The starting design is a 117-residue nanobody set against a mostly helical surface of the bacterial small ribosomal subunit protein bS20.

Target: MATHKSAEKRARQTIVRNQRNRQVMSTMKTAIRKLRDAIESKQLDKLDELFRETQSVIAVTRRKGVIHANNMARRISRLSAQVKKAKGVAK

Starting binder: QVQLVESGGGLVQSGDSLRLSCTASGRTFSIWDMGWYRQAPGKRRELVADILSTGSISYADSVKGRFTISRDNTKDTVYLQMNSLKPEDTAVYYCNALARPDWEQYWGKGTQVTVSS

Backbone model:
């Protein structure tokens, strides 16, 4: 059975890990919001650059273990479709 | 370890200008993406302007033509020039940084901008 000191250490580590995961998730959401705002504002000349950045942020989020590969693929696919639509491929 | 410190907020009248500054403590500022966000009472935080490390700039529709973001990498500082201020611009303005390559995010404490009619 863990000692009192060991239990306190594990509780502290859990708090730190959960905080870090929330921060990493918040960073990904910030990047996604920036891209979506640029889409809504029709800032078409910047979309490719912002999309590349957002893909990088999502990939880092997966590499840090905060989201799974399926989540990453879904987010990138949805964002790609939004960028494509905004660039006027609605013919 | 990284801190963002905003300054330049205040109480002004409609039509006035203000310039916000945000100074980063840290290394490699030149490769960071910087931005300004704002949050009015009862509303969620919204992007106002951002400037990527490449120099690419974006603005919210509500501030286009009135606000200008710029950066000075020699001073590790990003600026927001706010012209033709309106009461609707009243908010706490936050500096944001996304630090490459691992995309660490930093927020400043915020600076209050109040625009009276």

With each chain numbered sequentially (no antibody scheme), the binder's CDR2 lies along target K34 and the stretch from Q43 to E53, while CDR3 reaches from target S26 across to K64. All structures and binding effects here are computed, and none has been checked by experiment. Each design modifies the incumbent, the best binder so far.

## Design 1: Q105→H

Q105 in CDR3 hydrogen-bonds to target S26 and T30 and rests against T27. With histidine, the variant roughly ties the incumbent on predicted affinity and is not kept. The binder docks differently, with H105 touching target Q23 and bonding to T27, so one set of polar contacts may simply substitute for another.

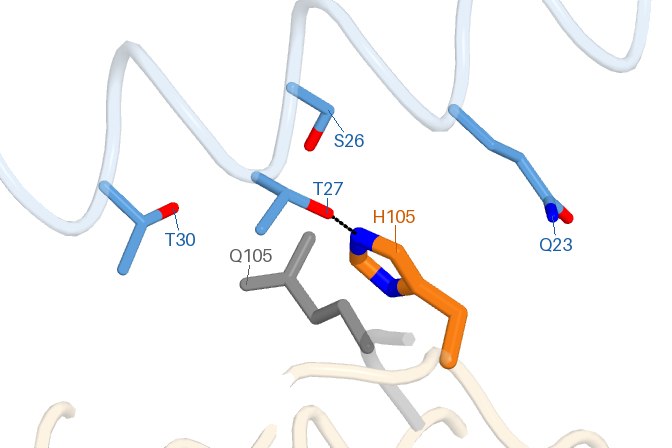
Q105→H beside target Q23, S26, T27 and T30, with the old side chain gray, the new one orange and target residues blue. Here and below, any dashes link polar atoms that lie close in one sampled model; the discussion ignores those that don't recur across predictions.

## Design 2: S56→A/S58→T/D102→V

In CDR2, S56 and S58 hydrogen-bond to target E49 and Q43, respectively. D102 in CDR3 pairs with target R63 and bonds to K64 through the backbone. These replacements presumably leave the binder far inferior to the incumbent. A56 loses contact, T58 merely leans on Q43, and V102 grazes target V60 and K64. The salt bridge from binder E104 to K64 also goes. Losing polar partners is a plausible cause, though no single replacement can be blamed.

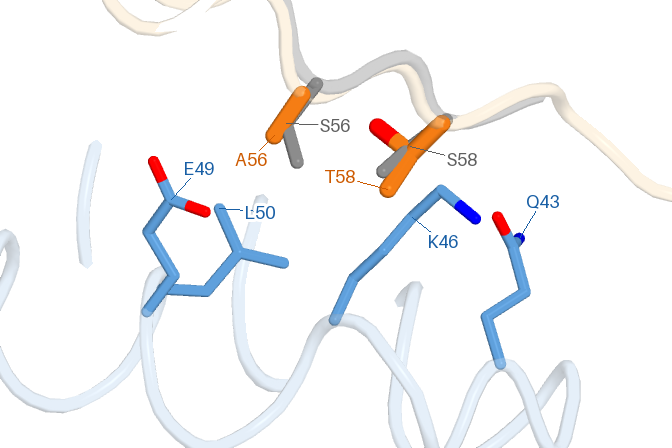
S58→T and S56→A near target Q43, K46, E49 and L50.

## Design 3: L52→F

L52 in CDR2 nestles against target E49, L50 and E53. Phenylalanine here lowers predicted affinity sharply. No reliable docked arrangement emerges, perhaps because the rigid ring does not fit where leucine does.

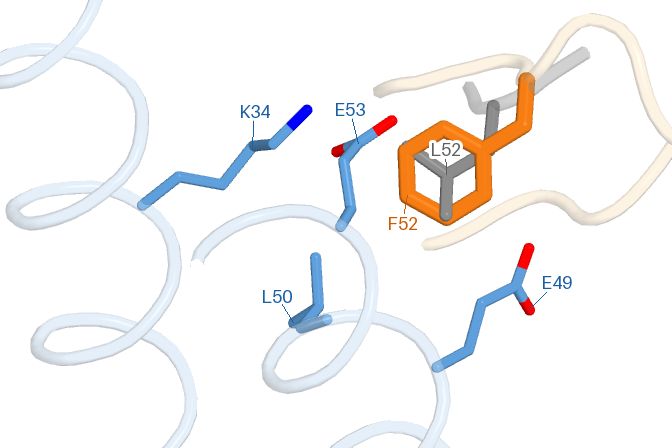
L52→F among target K34, E49, L50 and E53.

## Design 4: D33→W/S58→Y/W103→H

D33 in CDR1 sits near the similarly charged target E53, and S58 bonds to Q43. W103 in CDR3 covers target E53, S56, V57 and V60, hydrogen-bonding to that serine. The computed change in binding is a large decrease.

The binder repositions: W33 meets target T30, A31 and K34, Y58 bonds to D37, and neighboring W32 gains contacts while L52 leaves E49 and E53. H103 retains most of tryptophan's partners. Its smaller, more polar ring may cover the valines poorly, but the contacts alone do not explain the drop.

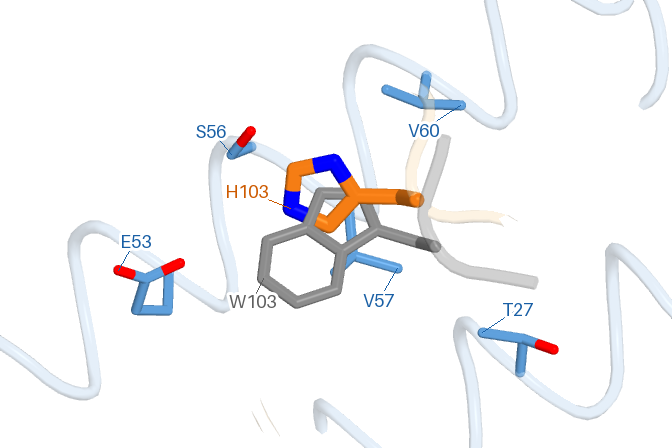
W103→H facing target E53, S56, V57 and V60.

## Design 5: L52→N/D102→Q/W103→I

L52 and W103 supply nonpolar contact on either side of target E53, and D102 pairs with target R63. Against the incumbent, this variant loses heavily on predicted affinity. It cannot be placed with confidence, possibly because it gives up hydrophobic surface and a charge pair together.

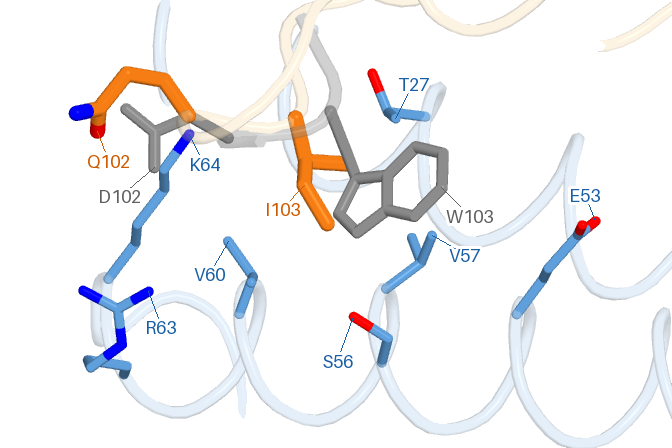
W103→I and D102→Q near target S56, V57, V60, R63 and K64.

## Design 6: S56→Q

Binder S56 hydrogen-bonds to target E49. Glutamine is expected to make the binder much weaker than the incumbent, and the complex becomes uncertain. Glutamine can also hydrogen-bond, so its extra length may be the problem.

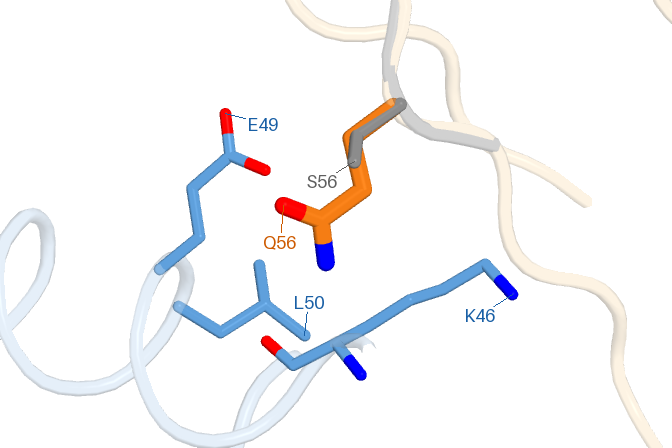
S56→Q, overlaid on the earlier pose, near target K46, E49 and L50.

## Design 7: R100→Y

R100 in CDR3 forms a salt bridge with target E53. Tyrosine cuts predicted affinity severely. No dependable binding mode remains, which suggests that this arrangement relies on a positive charge beside the glutamate.

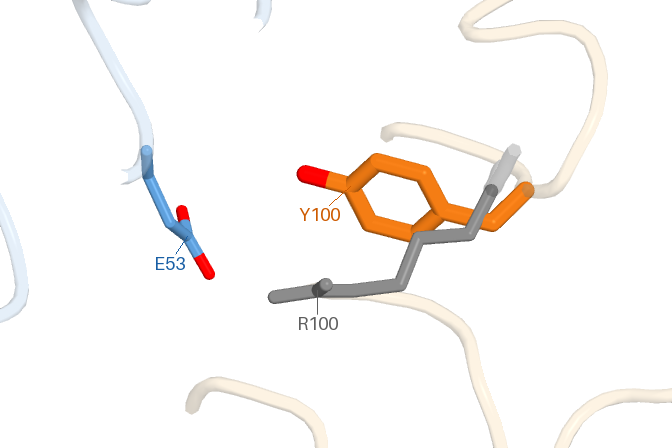
R100→Y, overlaid on the earlier pose, beside target E53.

## Design 8: D50→K

Binder D50 in CDR2 lies against target K34 and forms a salt bridge with it. The modeled effect of lysine is a steep fall in binding. The docking is unresolved, as might follow from turning an attraction into a repulsion.

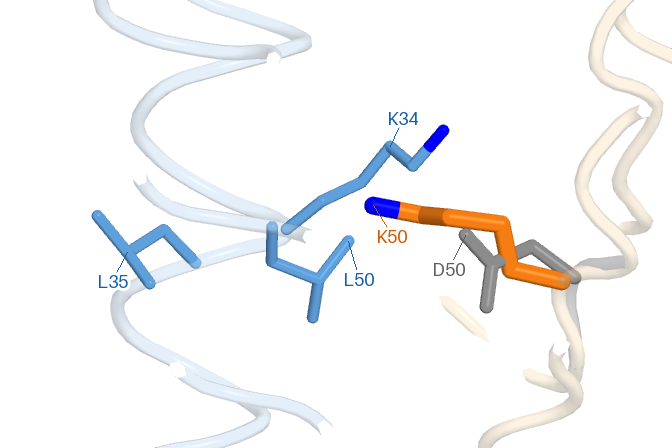
D50→K, overlaid on the earlier pose, near target K34, L35 and L50.

## Design 9: D33→P/L52→I/Y59→F

D33 neighbors target E53, L52 touches E49, L50 and E53, and Y59 in CDR2 has a backbone hydrogen bond to Q43. The variant falls far behind the incumbent in predicted affinity and has no trustworthy placement. Proline could distort CDR1, or isoleucine's branching could spoil the fit, but the effects cannot be separated.

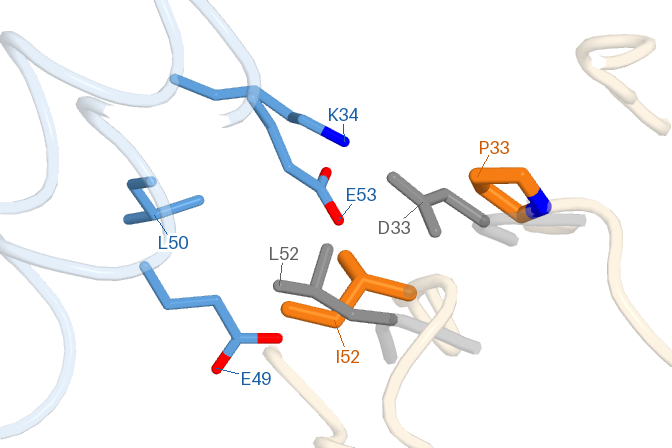
L52→I and D33→P near target K34, E49, L50 and E53.

## Design 10: D50→A

Here the binder's salt-bridge partner for target K34 becomes small and neutral. The computed binding is far inferior to the incumbent's, again without a settled complex. Alanine adds no repulsion, so this and D50→K together suggest that the acidic group itself matters.

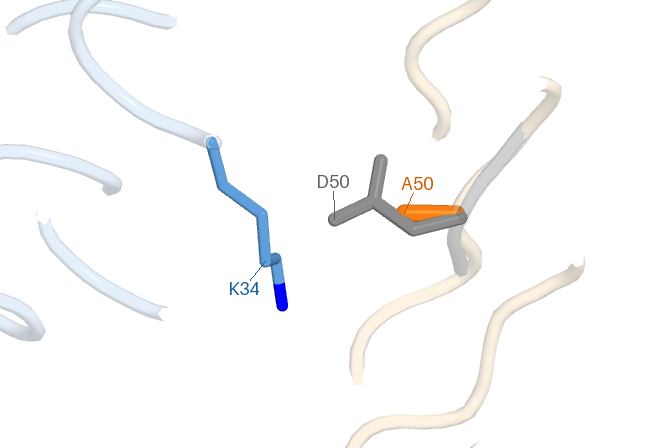
D50→A, overlaid on the earlier pose, beside target K34.

## Design 11: F29→S/S30→D/D33→L

In CDR1, F29 and S30 make no consistent contact with the target, while D33 sits near target E53. These replacements raise predicted affinity, and all three carry forward in the new incumbent.

S29 and D30 remain off the interface, while L33 lies along target K34. The binder shifts, bringing W32 against target A31, L50 and E53, with a hydrogen bond to E53. L52 moves over to K34, and binder R44 leaves the similarly charged target R33. Relieved repulsion and nonpolar contact with lysine's hydrocarbon stem may both help, although D33→L is never tested alone. Design 4 shifts similarly and loses, so the movement alone seems insufficient.

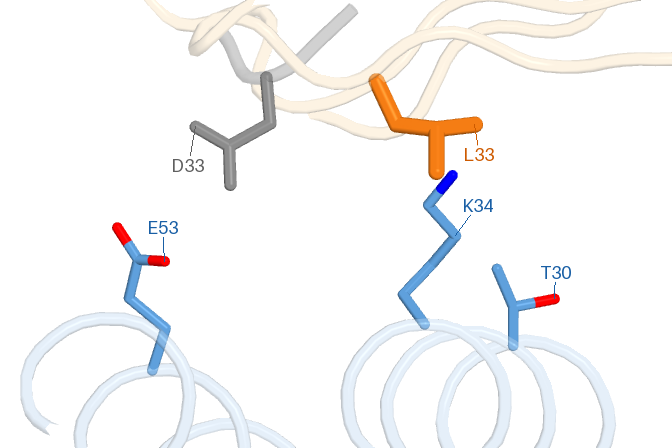
D33→L near target T30, K34 and E53.

## Design 12: W32→Y/L52→D/S58→Y

W32 now touches target A31, L50 and E53, L52 rests on K34, and S58 hydrogen-bonds to K34 and D37. The predicted change is a large loss of binding, with no credible docking. A smaller ring, a charge in place of leucine and a bulky residue in place of serine could each contribute.

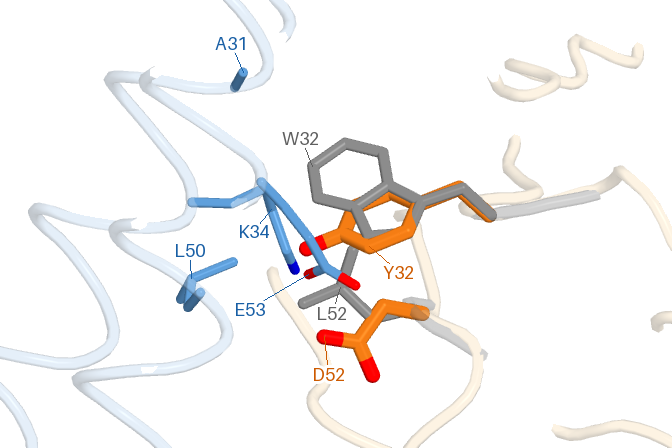
W32→Y and L52→D, overlaid on the earlier pose, near target A31, K34, L50 and E53.

## Design 13: D102→G

In this incumbent, D102 holds target K64 through a backbone hydrogen bond. The glycine variant loses badly on modeled affinity. The binder moves, and G102 only brushes target V60 and K64. Since glycine retains the backbone groups, aspartate may help by holding the loop in shape or complementing nearby positive charge.

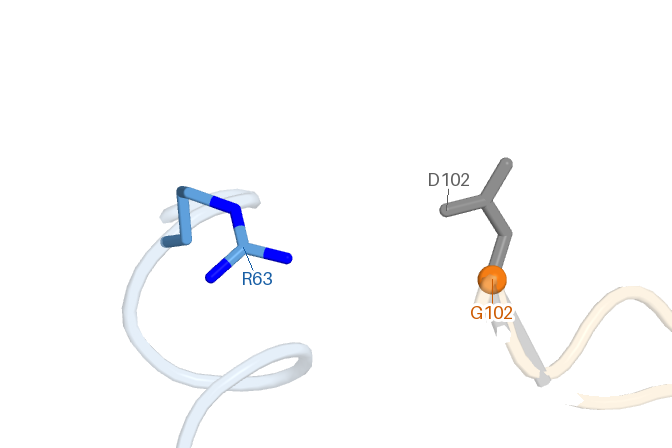
D102→G near target R63.

## Design 14: T54→E/P101→Y/Q105→R

T54 in CDR2 rests on target K46. In CDR3, P101 skims target V60, and Q105 bonds to S26, T27 and the backbone of Q23. Together the replacements are expected to bind far less well than the incumbent. The binder docks another way, with R105 against target S77 and neither E54 nor Y101 engaged. The larger side chains may not fit the previous arrangement.

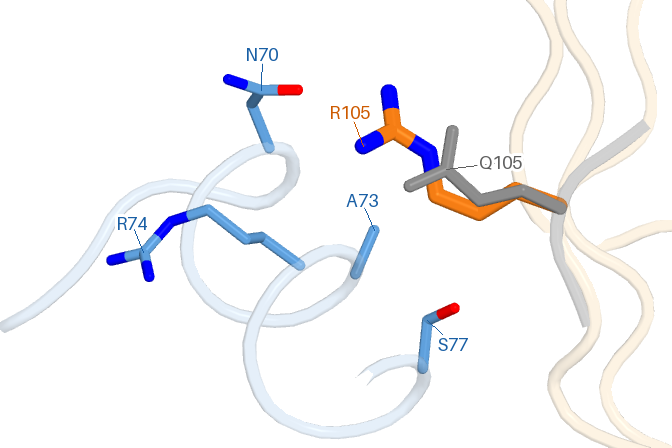
Q105→R near target N70, A73, R74 and S77, with the old binder overlaid on the new pose.

## Design 15: W32→N

W32 lies against target A31 and L50 and hydrogen-bonds to E53. Asparagine greatly lowers predicted affinity and leaves the docking uncertain. It can donate a hydrogen bond, but probably lacks the reach and broad nonpolar face of tryptophan.

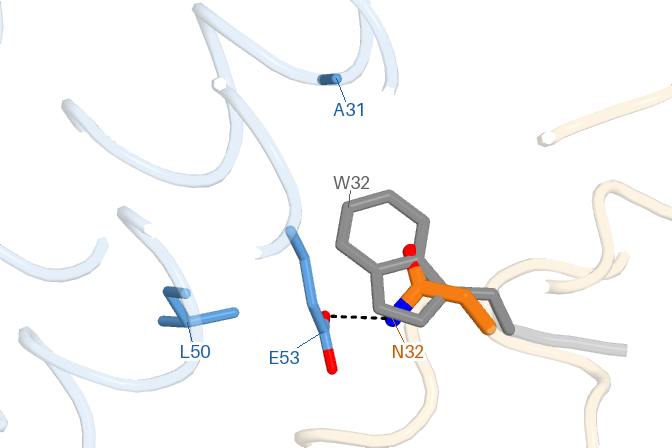
W32→N near target A31, L50 and E53.

## Design 16: W32→F/T54→S/S58→D

W32 bonds to target E53, T54 touches K46, and S58 bonds to K34 and D37. The computed result is a large decrease in binding, without a convincing complex. Phenylalanine cannot donate tryptophan's hydrogen bond, and D58 could repel target D37, but neither explanation is isolated.

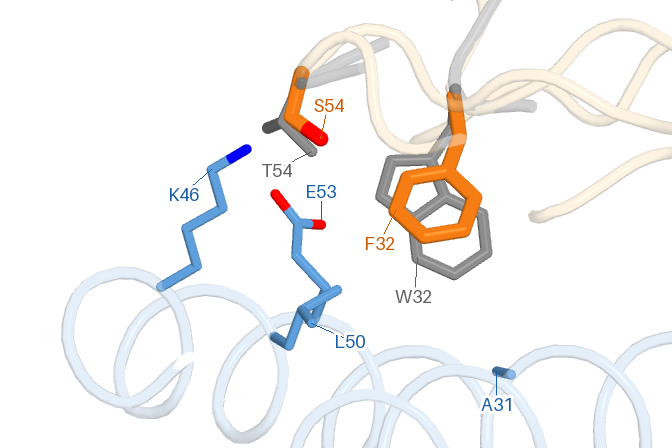
W32→F and T54→S near target A31, K46, L50 and E53.

## Design 17: L98→I

L98 in CDR3 touches target T27. The isoleucine variant beats the incumbent on predicted affinity and is kept. I98 contacts both T27 and target T30, suggesting that branching closer to the backbone fits these threonines, a helical turn apart, more snugly.

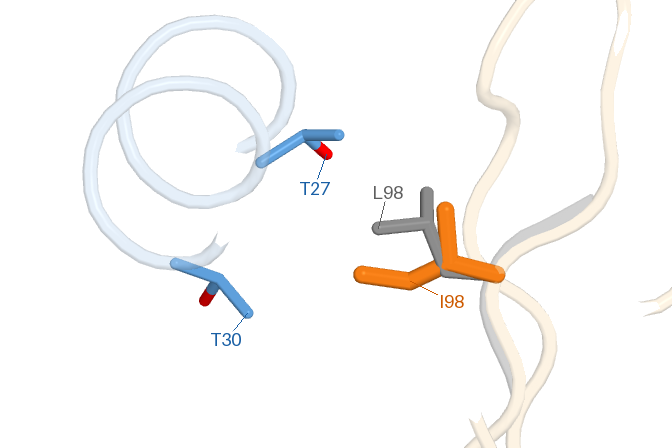
L98→I against target T27 and T30.

## What this target wants

The best design overall is design 17, carrying F29→S/S30→D/D33→L/L98→I. Its interface is modeled with confidence, and its predicted binding is far better than that of the start.

Final binder: QVQLVESGGGLVQSGDSLRLSCTASGRTSDIWLMGWYRQAPGKRRELVADILSTGSISYADSVKGRFTISRDNTKDTVYLQMNSLKPEDTAVYYCNAIARPDWEQYWGKGTQVTVSS

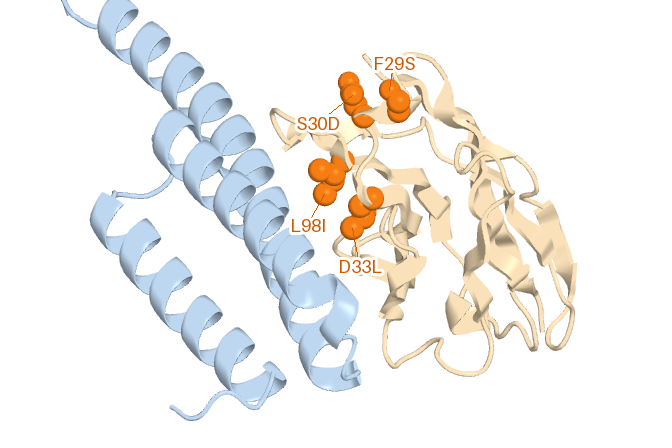
The final complex, with the target pale blue, the binder pale orange and side chains that differ from the start as orange spheres.

The predictions favor an acid at binder position 50, which ends up pairing with target R33 and K34, with leucines at 33 and 52 against the stem of K34. They favor tryptophan at 32, covering target A31 and bonding to E53, and isoleucine at 98 against T27 and T30. W103 remains over target V57 and V60, though it is only ever replaced in combination.

Around this core, the favored design keeps small polar residues at binder positions 54, 56 and 58, and D102 and E104 beside target K64. Q105 bonds to target Q23, S26 and T27, and histidine there roughly ties in the starting background.

The predictions argue against removing the acid at 50, shrinking W32 or putting glycine at 102. Judging from the starting arrangement, it is also best to avoid extra bulk at 52 or 56 and to keep the arginine at 100.